# Side-chain substitutions in a nanobody against a LAGLIDADG domain protein

This site asks a binder to satisfy several kinds of chemistry at once: a helix bearing positive charges and amides, an N-terminal segment with exposed backbone groups, and a loop that sets a glutamate among prolines and a phenylalanine. The target is a homing endonuclease LAGLIDADG domain-containing protein from Alphaproteobacteria, and the binder is a 119-residue nanobody, numbered sequentially. All structures and changes in binding are computed, not measured.

Target sequence: MARSGLQGPYPLTEKTILNLVVNALDWSSAAVFALGDVKEKKFLIRRVGHADGDLANELKHYLGQYGAFRFRFYRSTRTAYNKECRLYHQFNPKDNAKHPTKPKNTKFTCPEPFCVLSE

Starting nanobody: QVQLQESGGGLVQPGGSLRLSCAASGFSVSDEAMYWVRQAPEKGLEWVSTIYAYRGRTYYKDSVKGRFTVSRDNAKNTLYLQMNSLKPEDAAQYYCATYDDEYDDIKYRGQGTQVTVSS

The two are predicted to dock like this:
């Protein structure tokens, strides 16, 4: 079974965002998240994204659109962006219409060598 | 403890074939994205192929497309690289690898297996 390397899944609700993200010691850290639904006891990834210190606000934007989420905090915006790109390429989430956008004011490229954006 | 062990290298003539194996322990090859990389003498590591855990999607460096096929046997926990129509430029030490999200680098690789192509 393919692993995302993210924690969860958790119900996407204001309560879980408060308890797991707003109250986390790492609340302002870079992060990666996956959104989707649990069907037949499996988490089905529909969207991936990153956050540059605003994970709680990012997740609140999707309230009512997805049943569940997974997430992880990362040490830097570079590692979060790289992880988002790897999840995008691995899971091909249906709600990601295009490749992850690099963080503002960076020259980050996609870490996957086959990707046209890797250079 | 994660370990990777490559085998199946050898000496072949141009146009020949080899099948490389990568026996994994300490994790399941069905759970992780796996990579083949190679290194010729006095050169850096060069990406060759990727196989994702999710749906088994595969990607190849342009110069090996149509000649190399990456695959895995989940029951044997083993990754393979079938190399056909070998060329002198394919001569290298070949490694299978996993990626480290925290450091943006190869996390684990084995000792490698040597592929030599000579007439």
């Amino acid at each position: 079974m393919a692993r995302s390397g993210l924690q969860g899944p958790y119900p996407l609700t204001e309560k879980t965002i408060l308890n797991l993200v707003v109250n986390a010691l790492d609340w302002s850290s870079a992060a990666v998240f996956a959104l989707g639904d649990v069907k037949e006891k499996k988490f089905l990834i529909r969207r991936v994204g990153h956050a540059d210190g605003d994970l709680a606000n990012e997740l609140k934007h999707y309230l009512g659109q997805y049943g569940a989420f997974r997430f992880r905090f990362y040490r830097s915006t570079r590692t979060a962006y790289n992880k988002e790109c790897r999840l995008y390429h691995q899971f091909n989430p249906k709600d990601n219409a295009k490749h992850p956008t690099k963080p503002k004011n960076t020259k980050f490229t996609c870490p996957e060598p086959f990707c046209v954006l890797s250079e | 403890q994660v370990q990777l062990q490559e085998s199946g290298g050898g000496l072949v003539q141009p146009g020949g074939s080899l099948r490389l194996s990568c026996a994994a322990s300490g994790f399941s090859v069905s759970d992780e994205a796996m990579y083949w990389v190679r290194q010729a003498p006095e050169k850096g590591l060069e990406w060759v192929s990727t196989i994702y855990a999710y749906r088994g999607r595969t990607y190849y460096k342009d110069s090996v497309k149509g000649r190399f096929t990456v695959s895995r046997d989940n029951a044997k926990n083993t990754l393979y690289l079938q190399m056909n129509s070998l060329k002198p430029e394919d001569a290298a030490q070949y490694y299978c690898a996993t990626y480290d999200d925290e450091y943006d680098d190869i996390k684990y690789r084995g000792q490698g297996t040597q592929v030599t192509v000579s007439s």

Initially, binder D31 in CDR1 holds target M1 and R3. Binder W47, Y52 and Y59 surround target F114, while binder Y35 and Y52 hydrogen-bond to target E112. In CDR3, D101 pairs with target K83 and R86. Each mutant is built from, and compared with, the best design so far, called the parent.

## 1. D31E and A53P

For D31E with A53P, the predicted binding verdict is unfavorable. Binder D31 has backbone hydrogen bonds with target M1 and R3 and a salt bridge to R3, whereas E31 only grazes M1. Binder position 53 shifts from target A2 to Q90. The loosened N-terminal segment may explain the loss, but neither substitution is isolated.

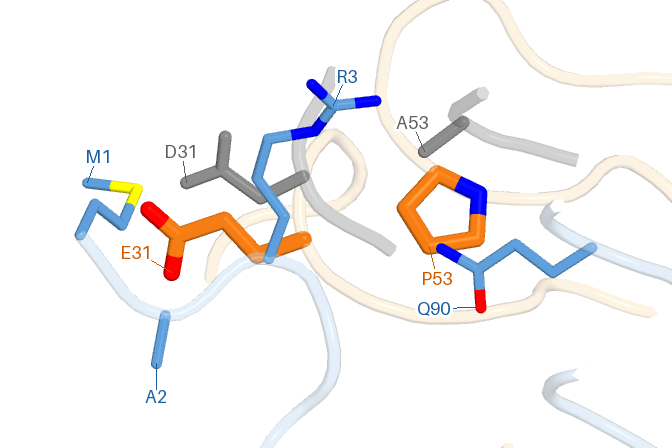
D31E and A53P with target M1, A2, R3 and Q90; old side chains are gray, new ones orange and target residues blue. Dashes in these pictures mark polar contacts in a single prediction; the text goes by what most predictions agree on, which may be fewer bonds.

## 2. S30E and A53N

Carrying S30E and A53N, the binder is predicted to bind less readily. Its position 30 stays peripheral, and N53 trades packing on target A2 for a hydrogen bond to Q90. This apparently fails to offset lost backbone hydrogen bonds, from binder D31 to target M1 and R3 and from binder R57 to target Q90.

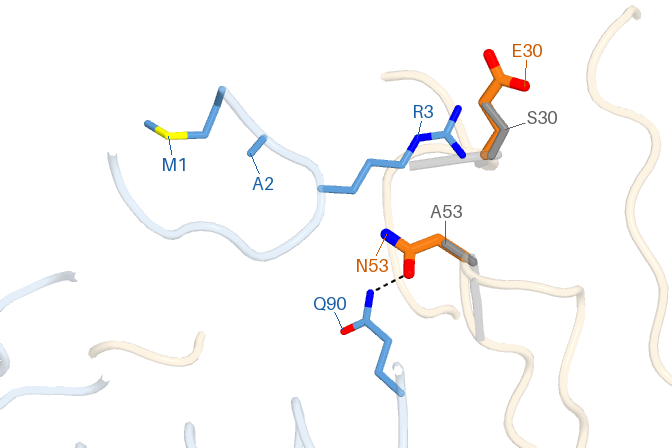
S30E and A53N with target M1, A2, R3 and Q90.

## 3. A53P and Y54N

In the model, A53P with Y54N renders the binder less sticky toward the target. Binder Y54 spans target A2, Q90 and F91, but the smaller asparagine reaches only A2. The proline rests on target Q90, and binder D31 again loses its hydrogen bonds to the N-terminal backbone.

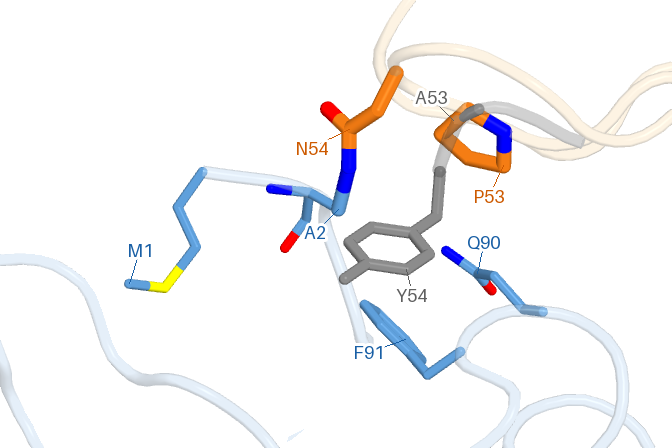
A53P and Y54N with target M1, A2, Q90 and F91.

## 4. S30F and A53Y

The computed verdict on S30F with A53Y is unfavorable. Binder F30 finds no lasting partner, while Y53 lies against target R3, Q90 and F91 and adds hydrogen bonds. Binder D31, however, loses its backbone bonds and its packing on target R3, suggesting that the new ring gains contact at the expense of CDR1.

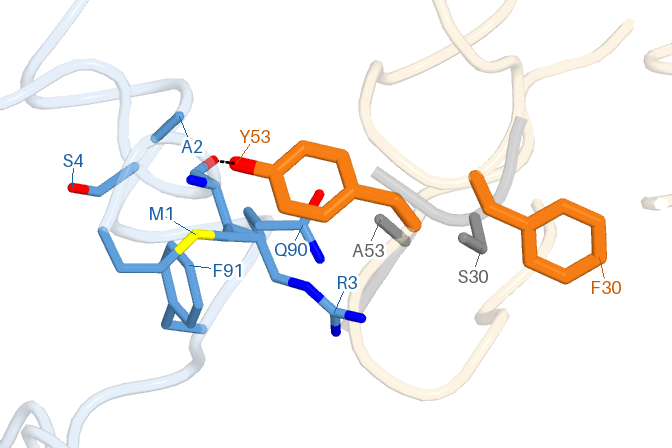
S30F and A53Y with target M1 to S4, Q90 and F91.

## 5. D31E and Y59F

With D31E and Y59F, the binder is expected to bind more readily, and this mutant becomes the parent. Binder E31 keeps the backbone pairing and packing with target R3, though not the salt bridge or the bond to M1. Binder F59 still meets target F114, a contact that needs no hydroxyl. The contacts do not explain the gain.

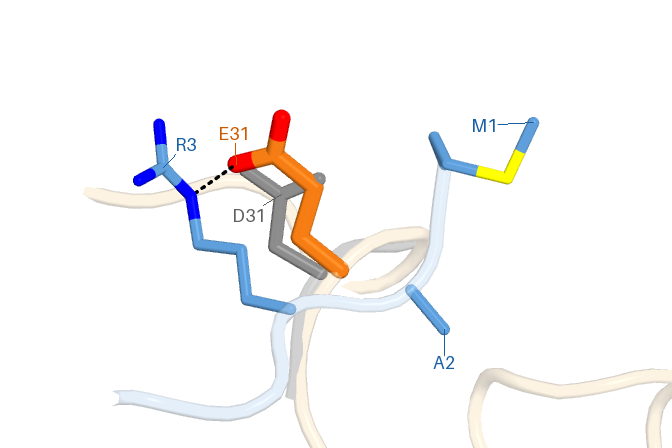
D31E with target M1, A2 and R3.

## 6. R57P and D101R

R57P and D101R make the modelled binder far less sticky, leaving no reliable pose. In the parent, R57 bonds to the backbone of target H89, and D101 pairs with target K83 and R86. Proline cannot donate that bond, and arginine at 101 would face like charges; either could be responsible.

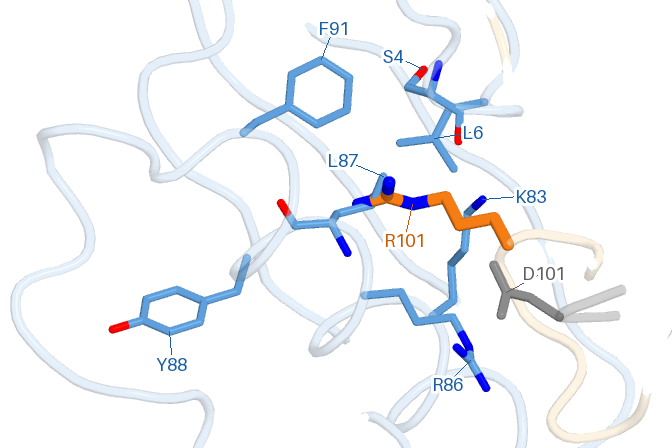
D101R laid onto the parent's pose, with target residues including K83, R86 and L87.

## 7. A53P and Y54G

For A53P with Y54G, the prediction is unfavorable. Glycine removes the binder's ring from target A2, Q90 and F91, and the proline's contact with Q90 apparently does not compensate. Binder E31 also loses its backbone pairing with target R3.

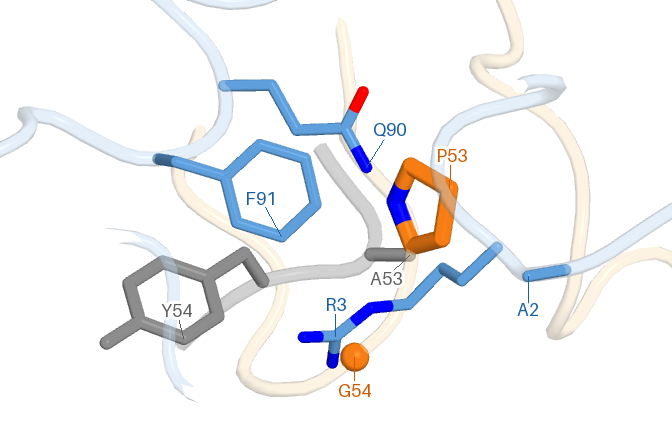
A53P and Y54G with target A2, R3, Q90 and F91.

## 8. A33H and Y52T

Bearing A33H and Y52T, the binder is predicted to bind far less readily and cannot be placed with confidence. The parent's Y52 lies against target H89, Q90 and F114 and hydrogen-bonds to E112. Threonine is probably too short for this role, and histidine may crowd the spot where binder A33 skims target Q90.

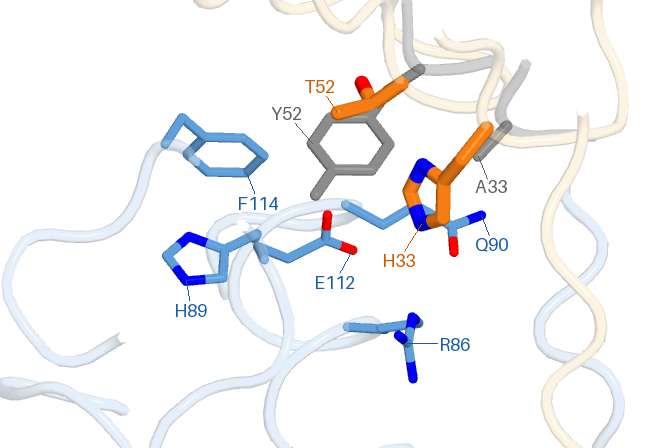
A33H and Y52T with target R86, H89, Q90, E112 and F114.

## 9. Y52Q and Y99E

Y52Q with Y99E sharply lowers predicted stickiness, and no dependable complex emerges. The binder loses both the ring beside target F114 and the ring against target R86. Glutamate could in principle pair with that arginine, but flexible polar chains seem unable to replace these aromatic surfaces together.

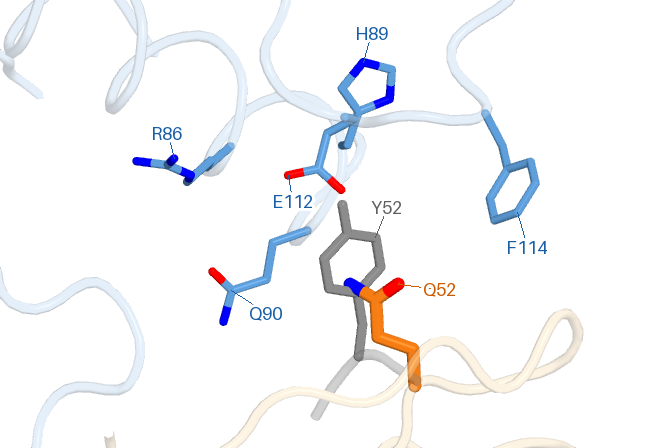
Y52Q with target R86, H89, Q90, E112 and F114.

## 10. A33Q

For A33Q alone, the computed verdict is unfavorable. Where alanine only brushes target Q90, glutamine hydrogen-bonds to target E112, but binder Y35 loses its own bond to that carboxylate. Exchanging a rigid donor for a flexible one may bring a cost without a net gain in bonding.

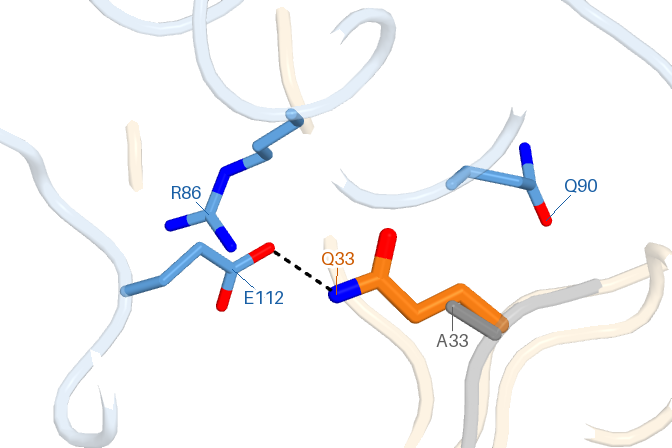
A33Q with target R86, Q90 and E112.

## 11. R57Q and E102L

With R57Q and E102L, the modelled binder binds less readily. Its position 57 exchanges a bond to the backbone of target H89 for bonds to the Q90 backbone and N92. Its position 102, previously just touching target R75 and T79, settles against Y74. These contacts do not explain the loss, though removing an acid near a basic surface may contribute.

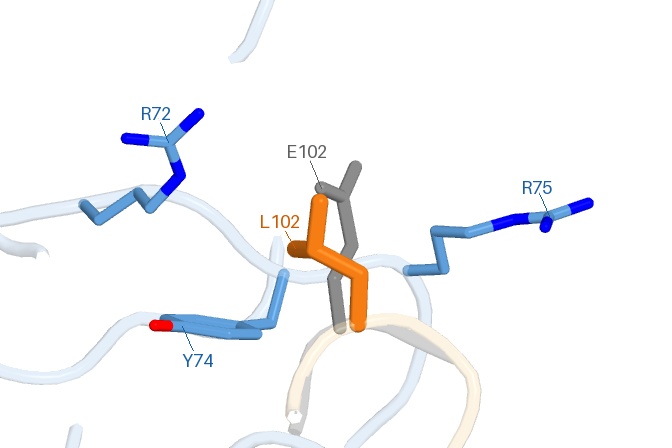
E102L with target R72, Y74 and R75.

## 12. A53P and D104G

In the prediction, A53P with D104G leaves the binder less sticky. Glycine gives up the aspartate's hydrogen bond and packing with target N82. As the proline moves onto target Q90, binder Y54 leaves that residue, and binder E31 loses its backbone pairing with target R3.

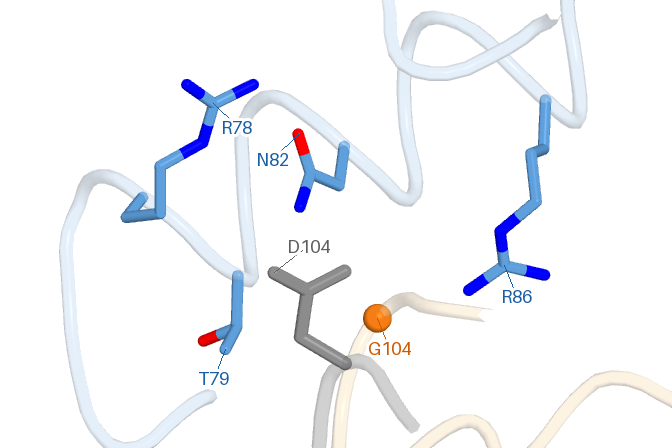
D104G with target R78, T79, N82 and R86.

## 13. A33S and A53P

The predicted verdict on A33S with A53P is strongly unfavorable. Serine, like alanine, scarcely reaches target Q90, where the proline again takes over from binder Y54. Binder E31 loses both backbone pairing and packing with target R3, although this may not account for so large a drop.

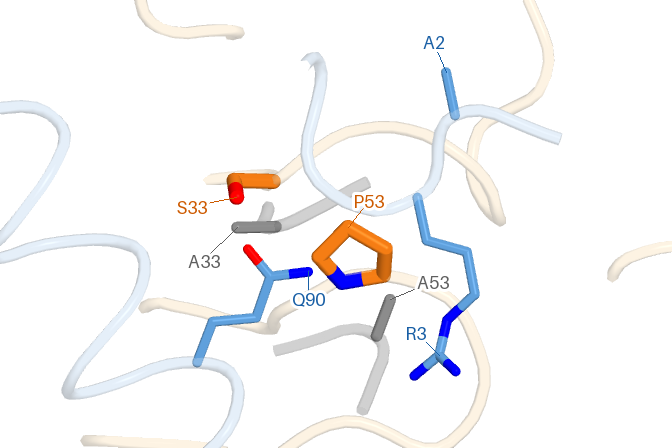
A33S and A53P with target A2, R3 and Q90.

## 14. Y54D

Given Y54D, the binder is predicted to bind more readily, and the substitution is carried forward. Aspartate abandons the ring's packing on target A2, Q90 and F91 and only brushes M1 and A2. Meanwhile, binder T50 meets target F114, and binder R57 regains the backbone of target Q90. A small acid may let CDR2 settle while suiting the positively charged N-terminal segment.

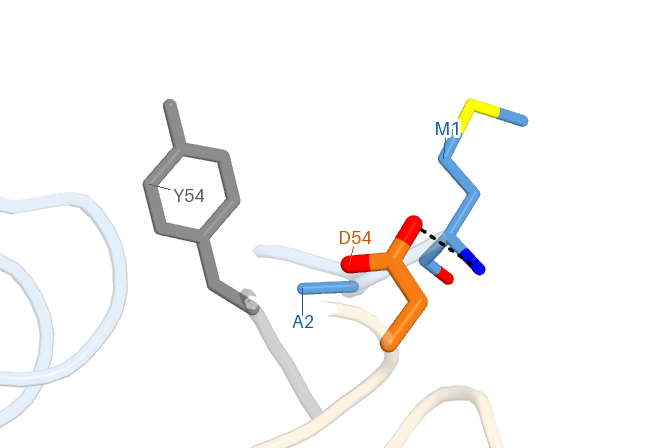
Y54D with target M1 and A2, the old binder laid onto the new pose.

## 15. D54W and F59L

D54W and F59L render the binder far less sticky in the model, with no trustworthy pose. Tryptophan replaces a small acid with bulk beside target M1 and A2, and leucine removes the ring that meets target F114. Their effects cannot be separated.

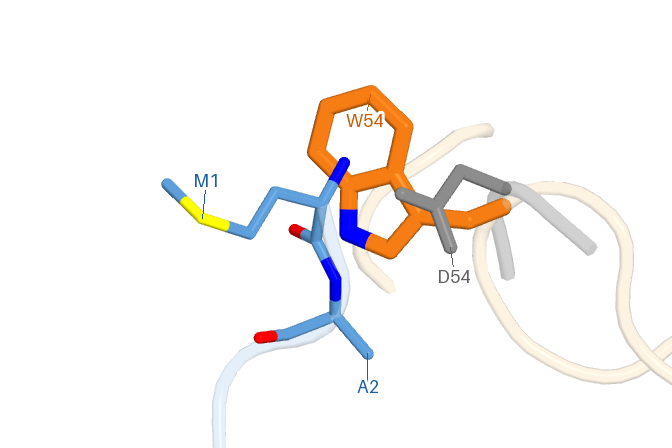
D54W laid onto the parent's pose, with target M1 and A2.

## 16. A33S and D104G

For A33S with D104G, the modelled verdict is unfavorable. Serine gains a hydrogen bond to target Q90, but glycine surrenders packing on target T79 and N82 and the bond to N82. Target R86 switches its salt bridge from binder D101 to D105, suggesting that CDR3 rearranges without recovering what it loses.

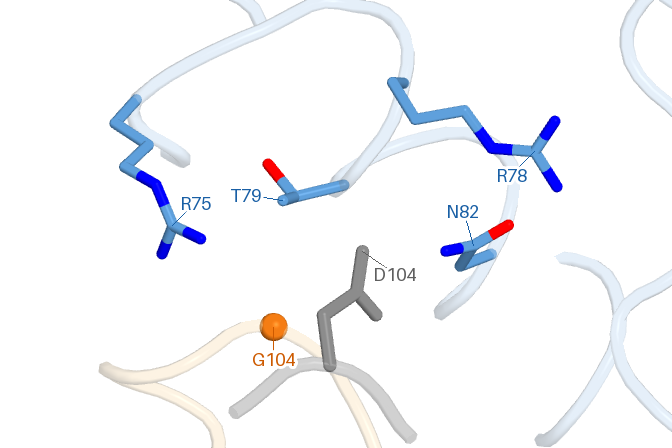
D104G with target R75, R78, T79 and N82.

## 17. A53P and R55D

With A53P and R55D, the binder is expected to bind more readily, and this mutant becomes the parent. The proline now reaches target Q90 without leaving A2, against which binder D54 also packs. Binder position 55 has no stable contact before or after, so its charge reversal may act at a distance on this basic site. Either neighboring aspartate could explain why proline is accommodated here.

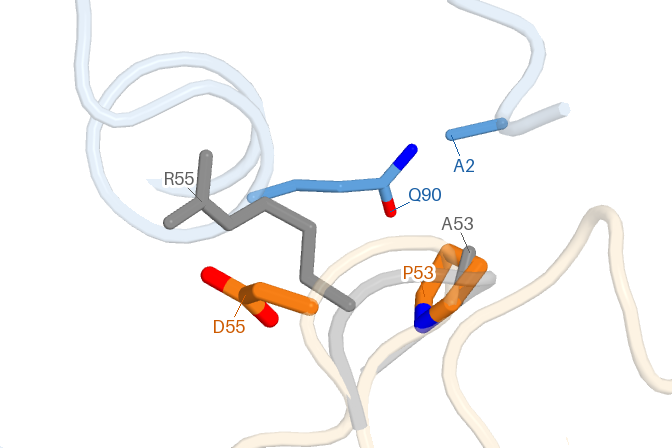
A53P and R55D with target A2 and Q90.

## 18. A33Q

On this parent, A33Q leaves predicted stickiness about the same, and it is not retained. Glutamine again bonds to target E112, this time without displacing binder Y35. Binder E31 loses its backbone pairing, packing and salt bridge with target R3, all present in this parent, so gain and loss may cancel.

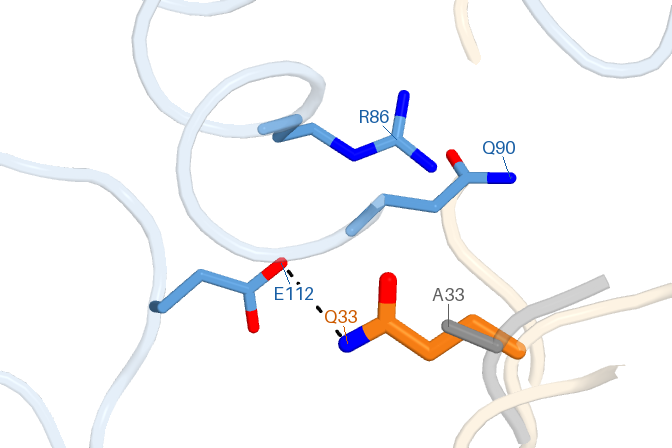
A33Q with target R86, Q90 and E112.

## 19. E102D

For E102D, the predicted verdict is neutral, and the parent stands. The backbone of binder E102 hydrogen-bonds to target R75, which the aspartate only grazes. With the charge preserved, that bond appears to matter little.

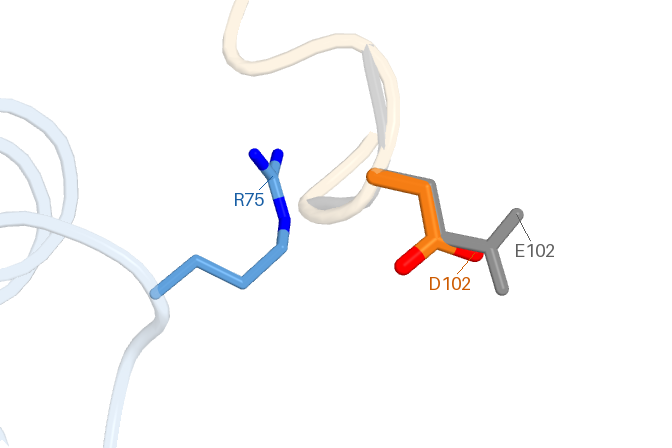
E102D with target R75.

## The final design and what the target favors

The best design is mutant 17, which carries D31E, A53P, Y54D, R55D and Y59F. It is predicted to bind far better than the starting nanobody, with a confidently modelled interface.

Final sequence: QVQLQESGGGLVQPGGSLRLSCAASGFSVSEEAMYWVRQAPEKGLEWVSTIYPDDGRTFYKDSVKGRFTVSRDNAKNTLYLQMNSLKPEDAAQYYCATYDDEYDDIKYRGQGTQVTVSS

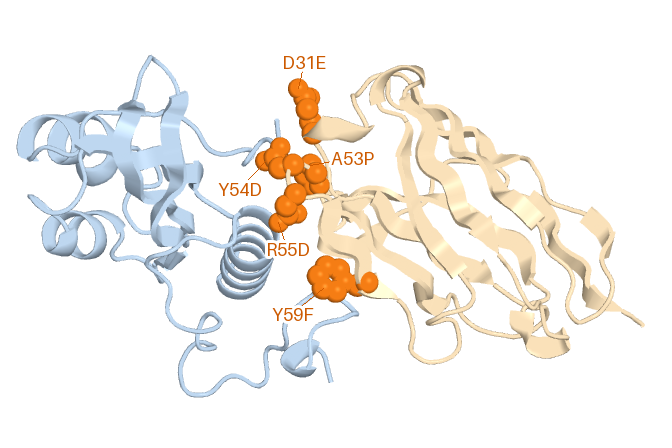
The final complex, with the target pale blue, the binder pale orange and side chains that differ from the start as orange spheres.

The predictions favor an aromatic core, with binder W47, Y52 and F59, joined by T50, around target F114. Tyrosines at binder positions 35 and 52 supply hydrogen bonds to target E112, whereas position 59 needs no hydroxyl. Along the helix, they favor binder Y99 against target R86, an acid at 101 for target K83 and R86, an aspartate at 104 for target N82, and an arginine at 57 donating to the backbone of target H89 and Q90. The evidence for these positions comes from modelled contacts and paired substitutions, so individual contributions remain uncertain.

Near the target's N-terminus, the predictions favor a compact, acidic surface: binder E31 paired with target R3, binder D54 against target M1 and A2, and binder D55 nearby. Only the benefit of D54 is shown in isolation, and proline at 53 appears in an improved mutant only alongside both aspartates. Alanine suffices at binder position 33, and either acid serves at 102.

The predictions disfavor mutants that strip the core rings, put a positive charge at binder position 101 or reduce 104 to glycine. They also give little reason to add a hydrogen bond or a bulky side chain where it displaces contacts the binder already makes.